# Designing a minibinder for a BrnT family toxin

How does a small protein hold a surface that mixes acidic side chains, greasy patches and exposed backbone? Each calls for different chemistry, and one fold has to present it all in the right places. This is the problem posed by a site on a BrnT family toxin from Burkholderiales.

Target sequence: MPIWDEPKRRENIRKHGYDFPGCERIFDGPVWVYEDKRVAYGELRLCAVGWFQGQVMHMTYTEREDDFQVISLREAEKYEVSKFFQEVPY

Starting binder, 87 residues: DLSGRPVDVLGSVRAAGKSEWREFTVRLAKSADDLIDKIEAAVADYGPDAAVLLRNPDGSSLRLKPRLVRRQDPTARYFLERVQAAQ

A model of the two together, with the target as the first chain:
Amino acid sequence: MPIWDEPKRRENIRKHGYDFPGCERIFDGPVWVYEDKRVAYGELRLCAVGWFQGQVMHMTYTEREDDFQVISLREAEKYEVSKFFQEVPY
Amino acid sequence: DLSGRPVDVLGSVRAAGKSEWREFTVRLAKSADDLIDKIEAAVADYGPDAAVLLRNPDGSSLRLKPRLVRRQDPTARYFLERVQAAQ
Repeated sequence: MPIWDEPKRRENIRKHGYDFPGCERIFDGPVWVYEDKRVAYGELRLCAVGWFQGQVMHMTYTEREDDFQVISLREAEKYEVSKFFQEVPY
Repeated sequence: DLSGRPVDVLGSVRAAGKSEWREFTVRLAKSADDLIDKIEAAVADYGPDAAVLLRNPDGSSLRLKPRLVRRQDPTARYFLERVQAAQ
């Protein structure tokens, strides 16, 4: 089950128009995963690009002991969509 | 399929609802079907909703569930071709 920081959830709705509940469904299909190298020391952050609600979405998250913490959820940008389809054919 | 040299594939698997990742290697995969068979064997005890990571040559990963590794799905073939091209 995903967890999140409530201020981050509200910010994500304001900035991107997406709420966090249900975000784990991105993992129902194949996903391109890479490390978010923009993040400072101490915590491994990952980016997942995959299908969610009929769109190619981008999720930033970190692994937790029995779950994951979602940090942001948005539509993928064009270059991210392109990379996803190099990994996962239609 | 005999389109390329056999390759080793690095992967990780984690059971649904658990935090521990276990690494595995598929040795000398020579076709998409061979790769699929060996992945299925490596993850057999982890259930159909486990997380499976297959390591791309650039250090990113393809993440999927065991139930999505299918012989008619070109994803395994595309992945194998990427690894072969990097060898």

All structures and effects on binding described here are computed estimates, untested by experiment.

In the starting model, the binder's fourth strand pairs with the target strand containing Val31 and Val33, while its second helix lies against the target's C-terminal end. Each step mutates the current lead, meaning the best design so far, and is compared with it. Residues belong to the binder unless marked as the target's.

## The second helix and the loops

Briefly, what do Arg67Tyr and Tyr78Trp do to binding? They are predicted to impair it severely. In the lead, loop residue Arg67 grazes target Asp28, and Tyr78 in the second helix rests against target Pro89. The variant has no reliable placement on the target. Lost charge or added bulk could be responsible, but the pair cannot be separated.

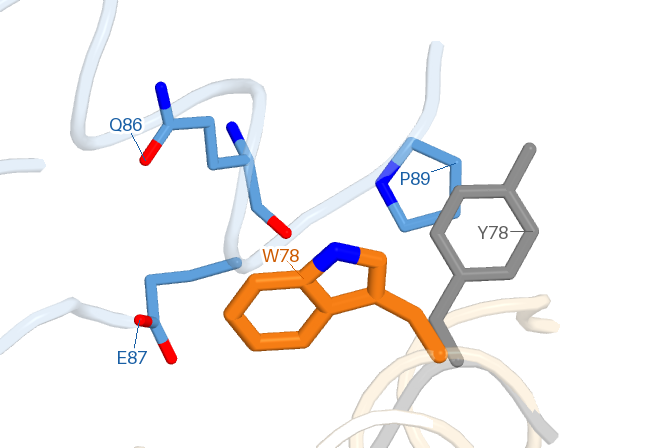
Tyr78Trp, overlaid on the lead's pose near target Gln86, Glu87 and Pro89, with the old side chain gray, the new one orange and target residues blue. The close-ups each come from a single predicted structure, whose polar contacts are dashed; only those that persist from model to model count as bonds in the text.

Can you tell whether Ser19Arg with Arg82Glu improves or worsens binding? The prediction is much worse, with no trustworthy bound arrangement. Loop residue Ser19 makes a backbone hydrogen bond with target Glu65. Arg82, in the second helix, forms a salt bridge with target Glu87 and hydrogen-bonds to the backbone of target Gln86. Glutamate there would plausibly bring repulsion, though arginine at 19 may also contribute.

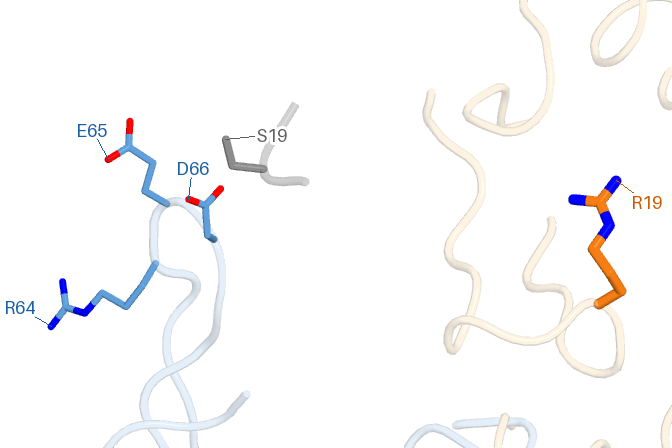
Ser19Arg, overlaid on the lead's pose beside target Arg64, Glu65 and Asp66.

## The fourth strand and the second helix

Are Ser60Leu and Arg63Tyr likely to hurt the interaction? Yes, badly: the modelled docking becomes uncertain. Both positions lie on the fourth strand. Ser60 hydrogen-bonds to target Trp32 and nestles against it and target Tyr34. Arg63 lies across target Phe27 and Val33 and forms a salt bridge with target Glu63. Leucine lacks the hydroxyl and tyrosine lacks the charge, so either could matter.

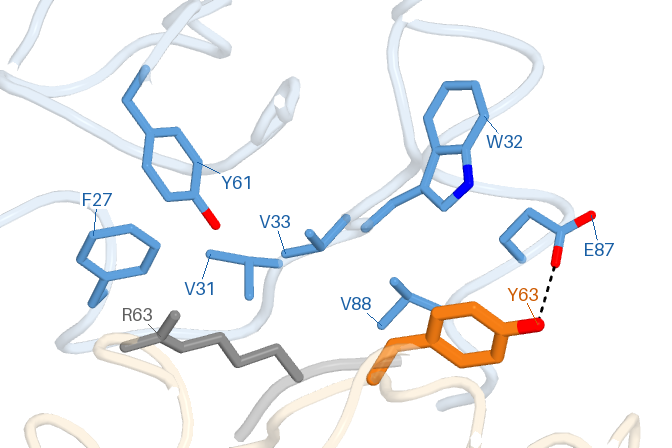
Arg63Tyr among target Phe27, Val31, Trp32, Val33 and Tyr61.

What about Leu64Lys and binding? Predicted binding falls sharply. Leu64, also on the fourth strand, makes a nonpolar contact with target Pro30, while the lysine variant finds no convincing position. A charged side chain may be poorly accommodated here.

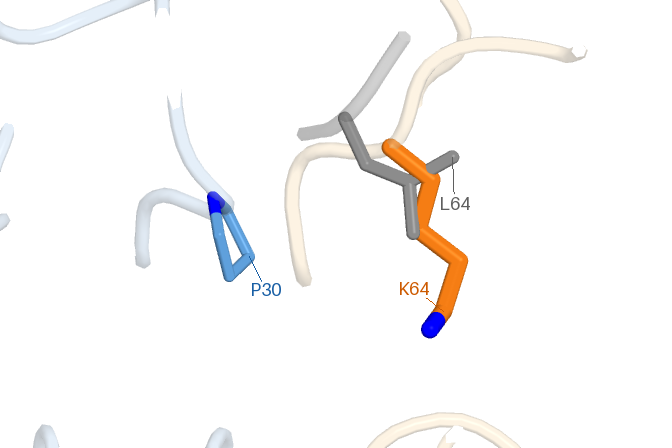
Leu64Lys, overlaid on the lead's pose next to target Pro30.

Does Thr75Val improve or worsen binding? It worsens the prediction greatly. Thr75, in the second helix, only brushes target Glu87, Val88 and Pro89. Valine trades a hydroxyl for a methyl of similar size, yet the complex can no longer be modelled with confidence. Such light contacts do not explain this.

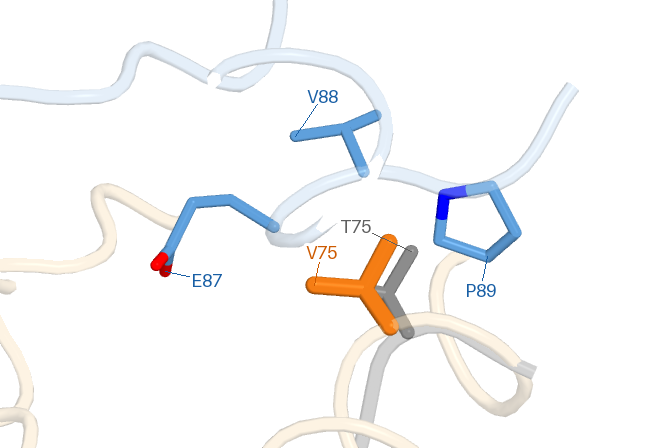
Thr75Val, overlaid on the lead's pose near target Glu87, Val88 and Pro89.

Would Leu64Phe with Lys65Glu harm the interaction? Yes, it is expected to suffer heavily, and no dependable complex emerges. Phenylalanine enlarges the side chain beside target Pro30, while glutamate replaces the loop lysine that forms a salt bridge with target Asp28. Crowding and charge repulsion are both plausible.

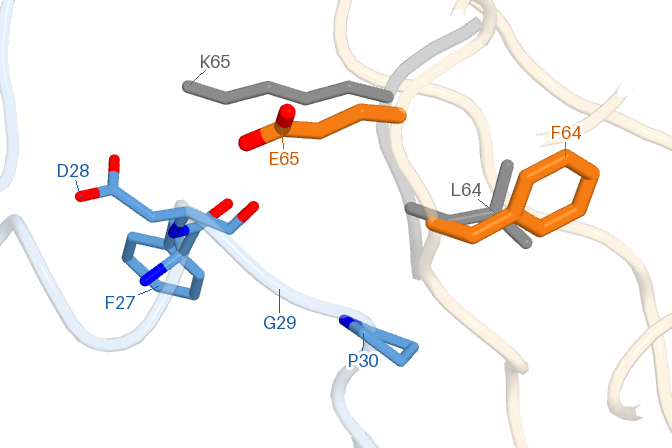
Leu64Phe and Lys65Glu, overlaid on the lead's pose along target Phe27, Asp28, Gly29 and Pro30.

In short, how do Arg63Glu and Arg82His affect binding? The model says they impair it drastically, leaving the binder's position unresolved. Together they remove the arginines paired with target Glu63 and Glu87. Glutamate reverses one charge, and histidine is shorter and mostly neutral, so poorer charge matching is a reasonable inference. The starting design remains the current lead.

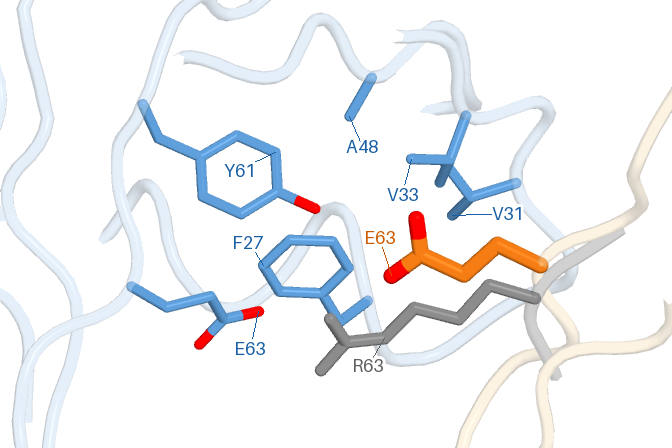
Arg63Glu, overlaid on the lead's pose near target Phe27, Val33, Tyr61 and Glu63.

## The second helix and the first strand

Is binding better or worse with Tyr78Arg? It is predicted to be better. Arginine keeps the contact that tyrosine makes with target Pro89 and adds a hydrogen bond to the backbone of target Phe85. Its long stem can lie against the proline ring while its tip reaches a carbonyl, which probably explains the fit. Arg67 and Arg82 also gain hydrogen bonds to the backbones of target Asp28 and Glu87, respectively. This variant becomes the current lead.

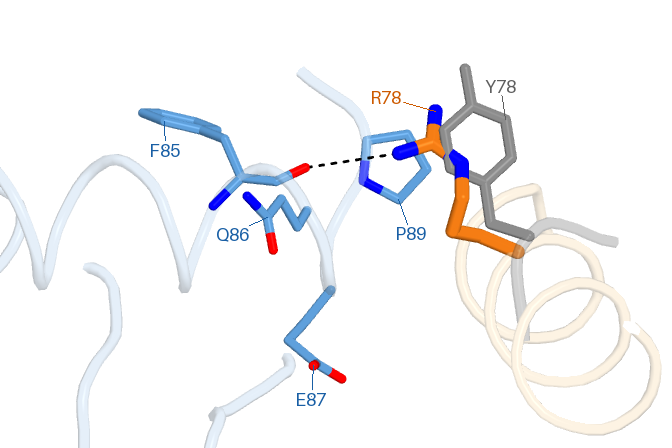
Tyr78Arg with target Phe85, Gln86, Glu87 and Pro89.

Are Arg14Lys and Thr75Val likely to weaken the interaction? No, by the prediction they should help. On the first strand, the salt bridge from Arg14 to target Glu63 dwindles to a faint lysine contact. Position 75 shifts from touching target Pro89 to sitting against target Pro30 and Val88, nonpolar partners that suit valine. Arg78 gains a hydrogen bond to the backbone of target Gln86, while the newly gained bonds from Arg67 and Arg82 disappear, as does the contact between Leu64 and target Pro30.

Thr75Val alone fares very poorly in the starting design, so its effect may depend on Arg78 or Lys14. Neither mutation in this step can take sole credit, and both are carried into the current lead.

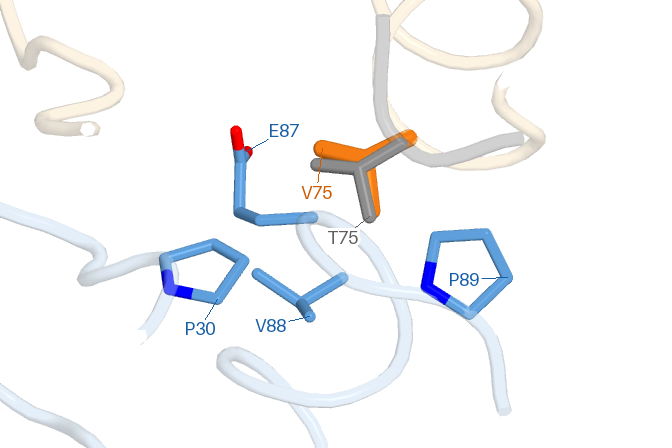
Thr75Val with target Pro30, Glu87, Val88 and Pro89.

## Around the target's glutamates

What does Trp21Pro do to binding? It impairs it severely in the model. Loop residue Trp21 merely skims target Glu63, and proline makes no lasting contact. However, Ser19 loses its hydrogen bonds to the backbone of target Glu65, and Arg63 loses one that it makes to target Tyr61 in the lead. A new contact between Pro74 and target Pro89 does not compensate. Proline restricts the backbone and may reshape the loop.

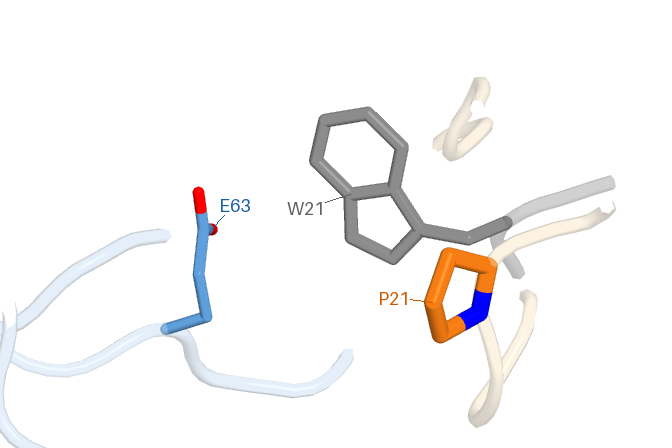
Trp21Pro near target Glu63.

Can you tell which way Lys14Ala with Arg82Glu moves binding? Far downward, by the prediction, with no credible docking. Alanine removes only a marginal contact with target Glu63, whereas glutamate replaces the salt-bridge partner of target Glu87 with a like charge. That makes Arg82Glu the likelier cause, although it is not tested alone.

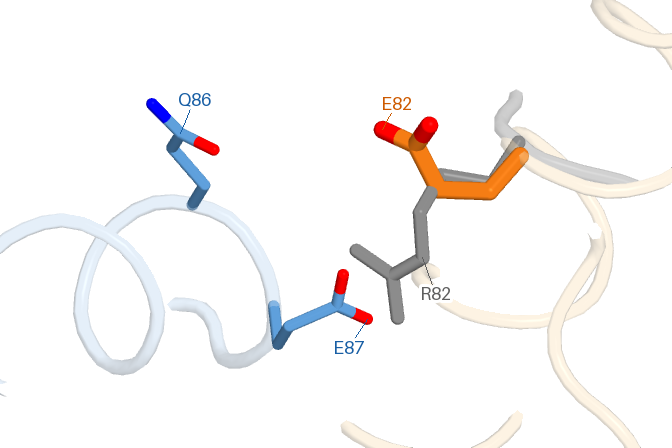
Arg82Glu beside target Gln86 and Glu87.

## The fourth strand and the periphery

Might Ser61Arg hurt the interaction? Yes, the computed result is far worse, and the binder's placement is in doubt. Ser61 pairs with target Val33 through a backbone hydrogen bond. Arginine could make the same bond, so its much larger side chain may keep the strands from meeting.

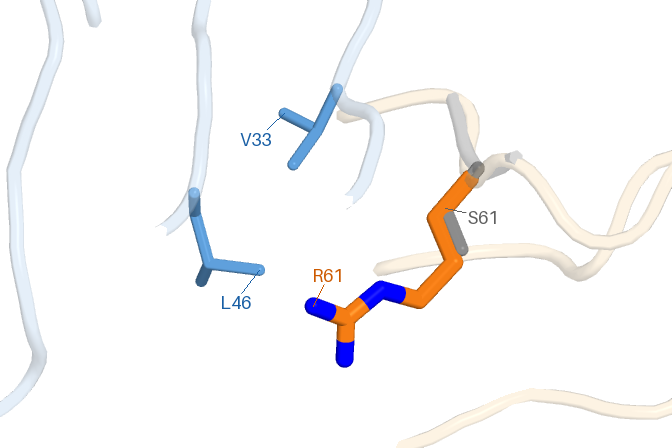
Ser61Arg, overlaid on the lead's pose near target Val33 and Leu46.

And Leu64Phe, this time alone? It is predicted to impair binding greatly. Leu64 has no persistent target contact in the current lead, whereas phenylalanine reaches target Pro30. The added contact does not explain the decline. Since lysine also fares badly, this position may need leucine's particular size and nonpolar shape.

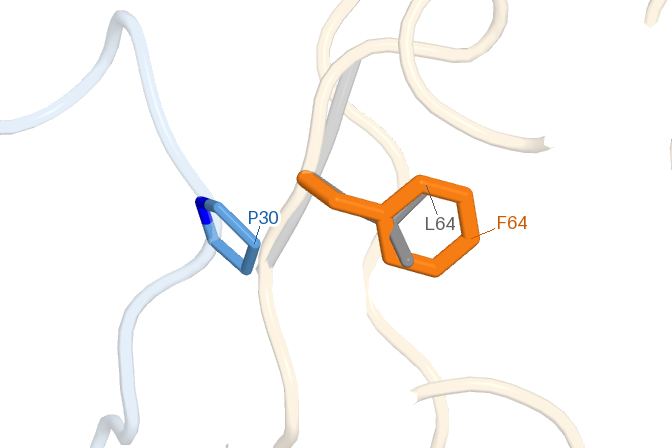
Leu64Phe next to target Pro30.

Do Glu20Arg and Phe79Met improve or worsen binding? They worsen it in the model. Neither loop position 20 nor helix position 79 holds a steady target contact before or after. Elsewhere, Leu64 regains target Pro30, but Asp58 comes close to target Glu87. Those like charges may account for an indirect penalty.

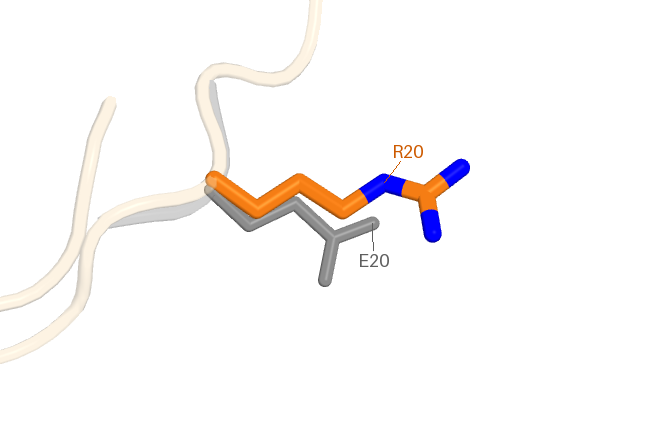
Glu20Arg, with no target residue close enough to be drawn.

Is Arg63Phe likely to damage the interaction? Yes, heavily, and the predicted complex becomes unreliable. A phenyl ring might suit target Phe27 and Val33, but it cannot replace arginine's hydrogen bond to target Tyr61 or its salt bridge with target Glu63. As with tyrosine and glutamate here, the result suggests that a long, positively charged side chain matters.

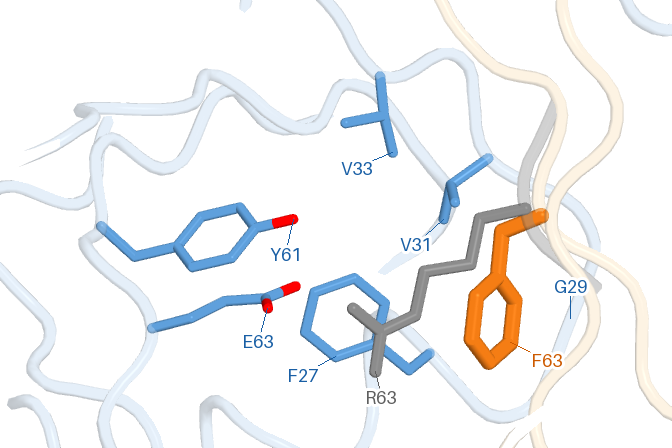
Arg63Phe among target Phe27, Val31, Val33, Tyr61 and Glu63.

How does Ser31Thr affect binding? It is expected to impair it. Neither serine nor threonine at this loop position stays in touch with the target, so the contacts offer no explanation. The current lead is kept.

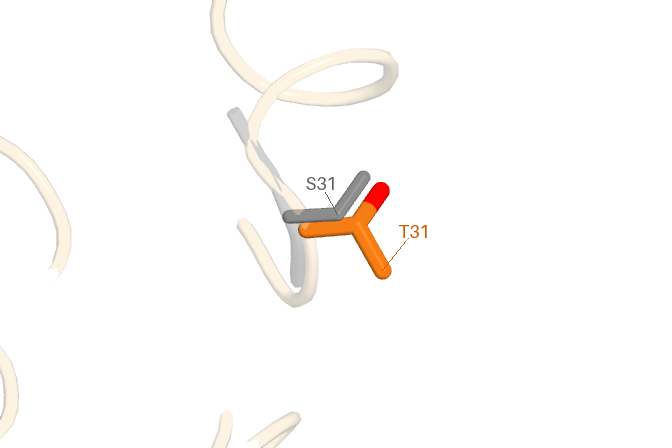
Ser31Thr, with no target residue near enough to be drawn.

## What this target wants from a binder

The best design carries Arg14Lys, Thr75Val and Tyr78Arg. It is predicted to bind far better than the start, with a confidently modelled interface.

Final sequence: DLSGRPVDVLGSVKAAGKSEWREFTVRLAKSADDLIDKIEAAVADYGPDAAVLLRNPDGSSLRLKPRLVRRQDPVARRFLERVQAAQ

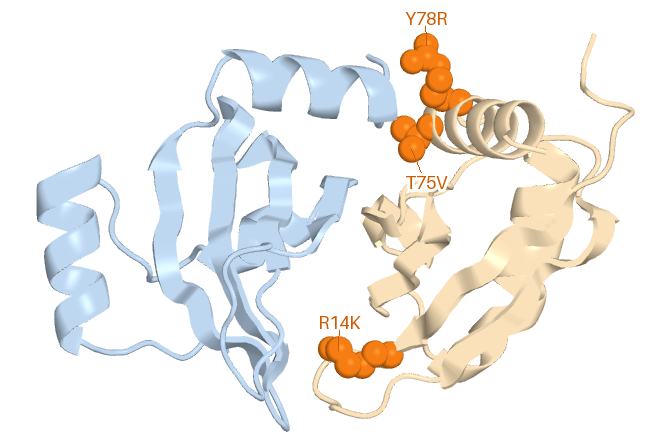
The whole final complex, with the target pale blue, the binder pale orange and the side chains that differ from the start as orange spheres.

The predictions favor a fourth strand paired with target Val31 and Val33, with small residues at 60 and 61 and arginine at 63 to serve both the nonpolar patch and target Glu63. Leucine is preferred at 64, even without a steady contact. Around this strand, the design retains Ser19 against target Glu65, Asn56 bonded to target Glu87, Lys65 paired with target Asp28, and Leu68 against target Gly29.

On the second helix, the predictions favor arginine at 78 to reach the target's backbone and Pro89, and are consistent with keeping Arg82 opposite target Glu87. Valine at 75 suits target Pro30 and Val88, but is supported only alongside Lys14 and Arg78.

The models argue against acidic residues facing the target's carboxylates, bulkier or aromatic substitutions along the paired strand, and proline at 21. They also advise caution away from the interface, where even a conservative mutation can lower predicted binding.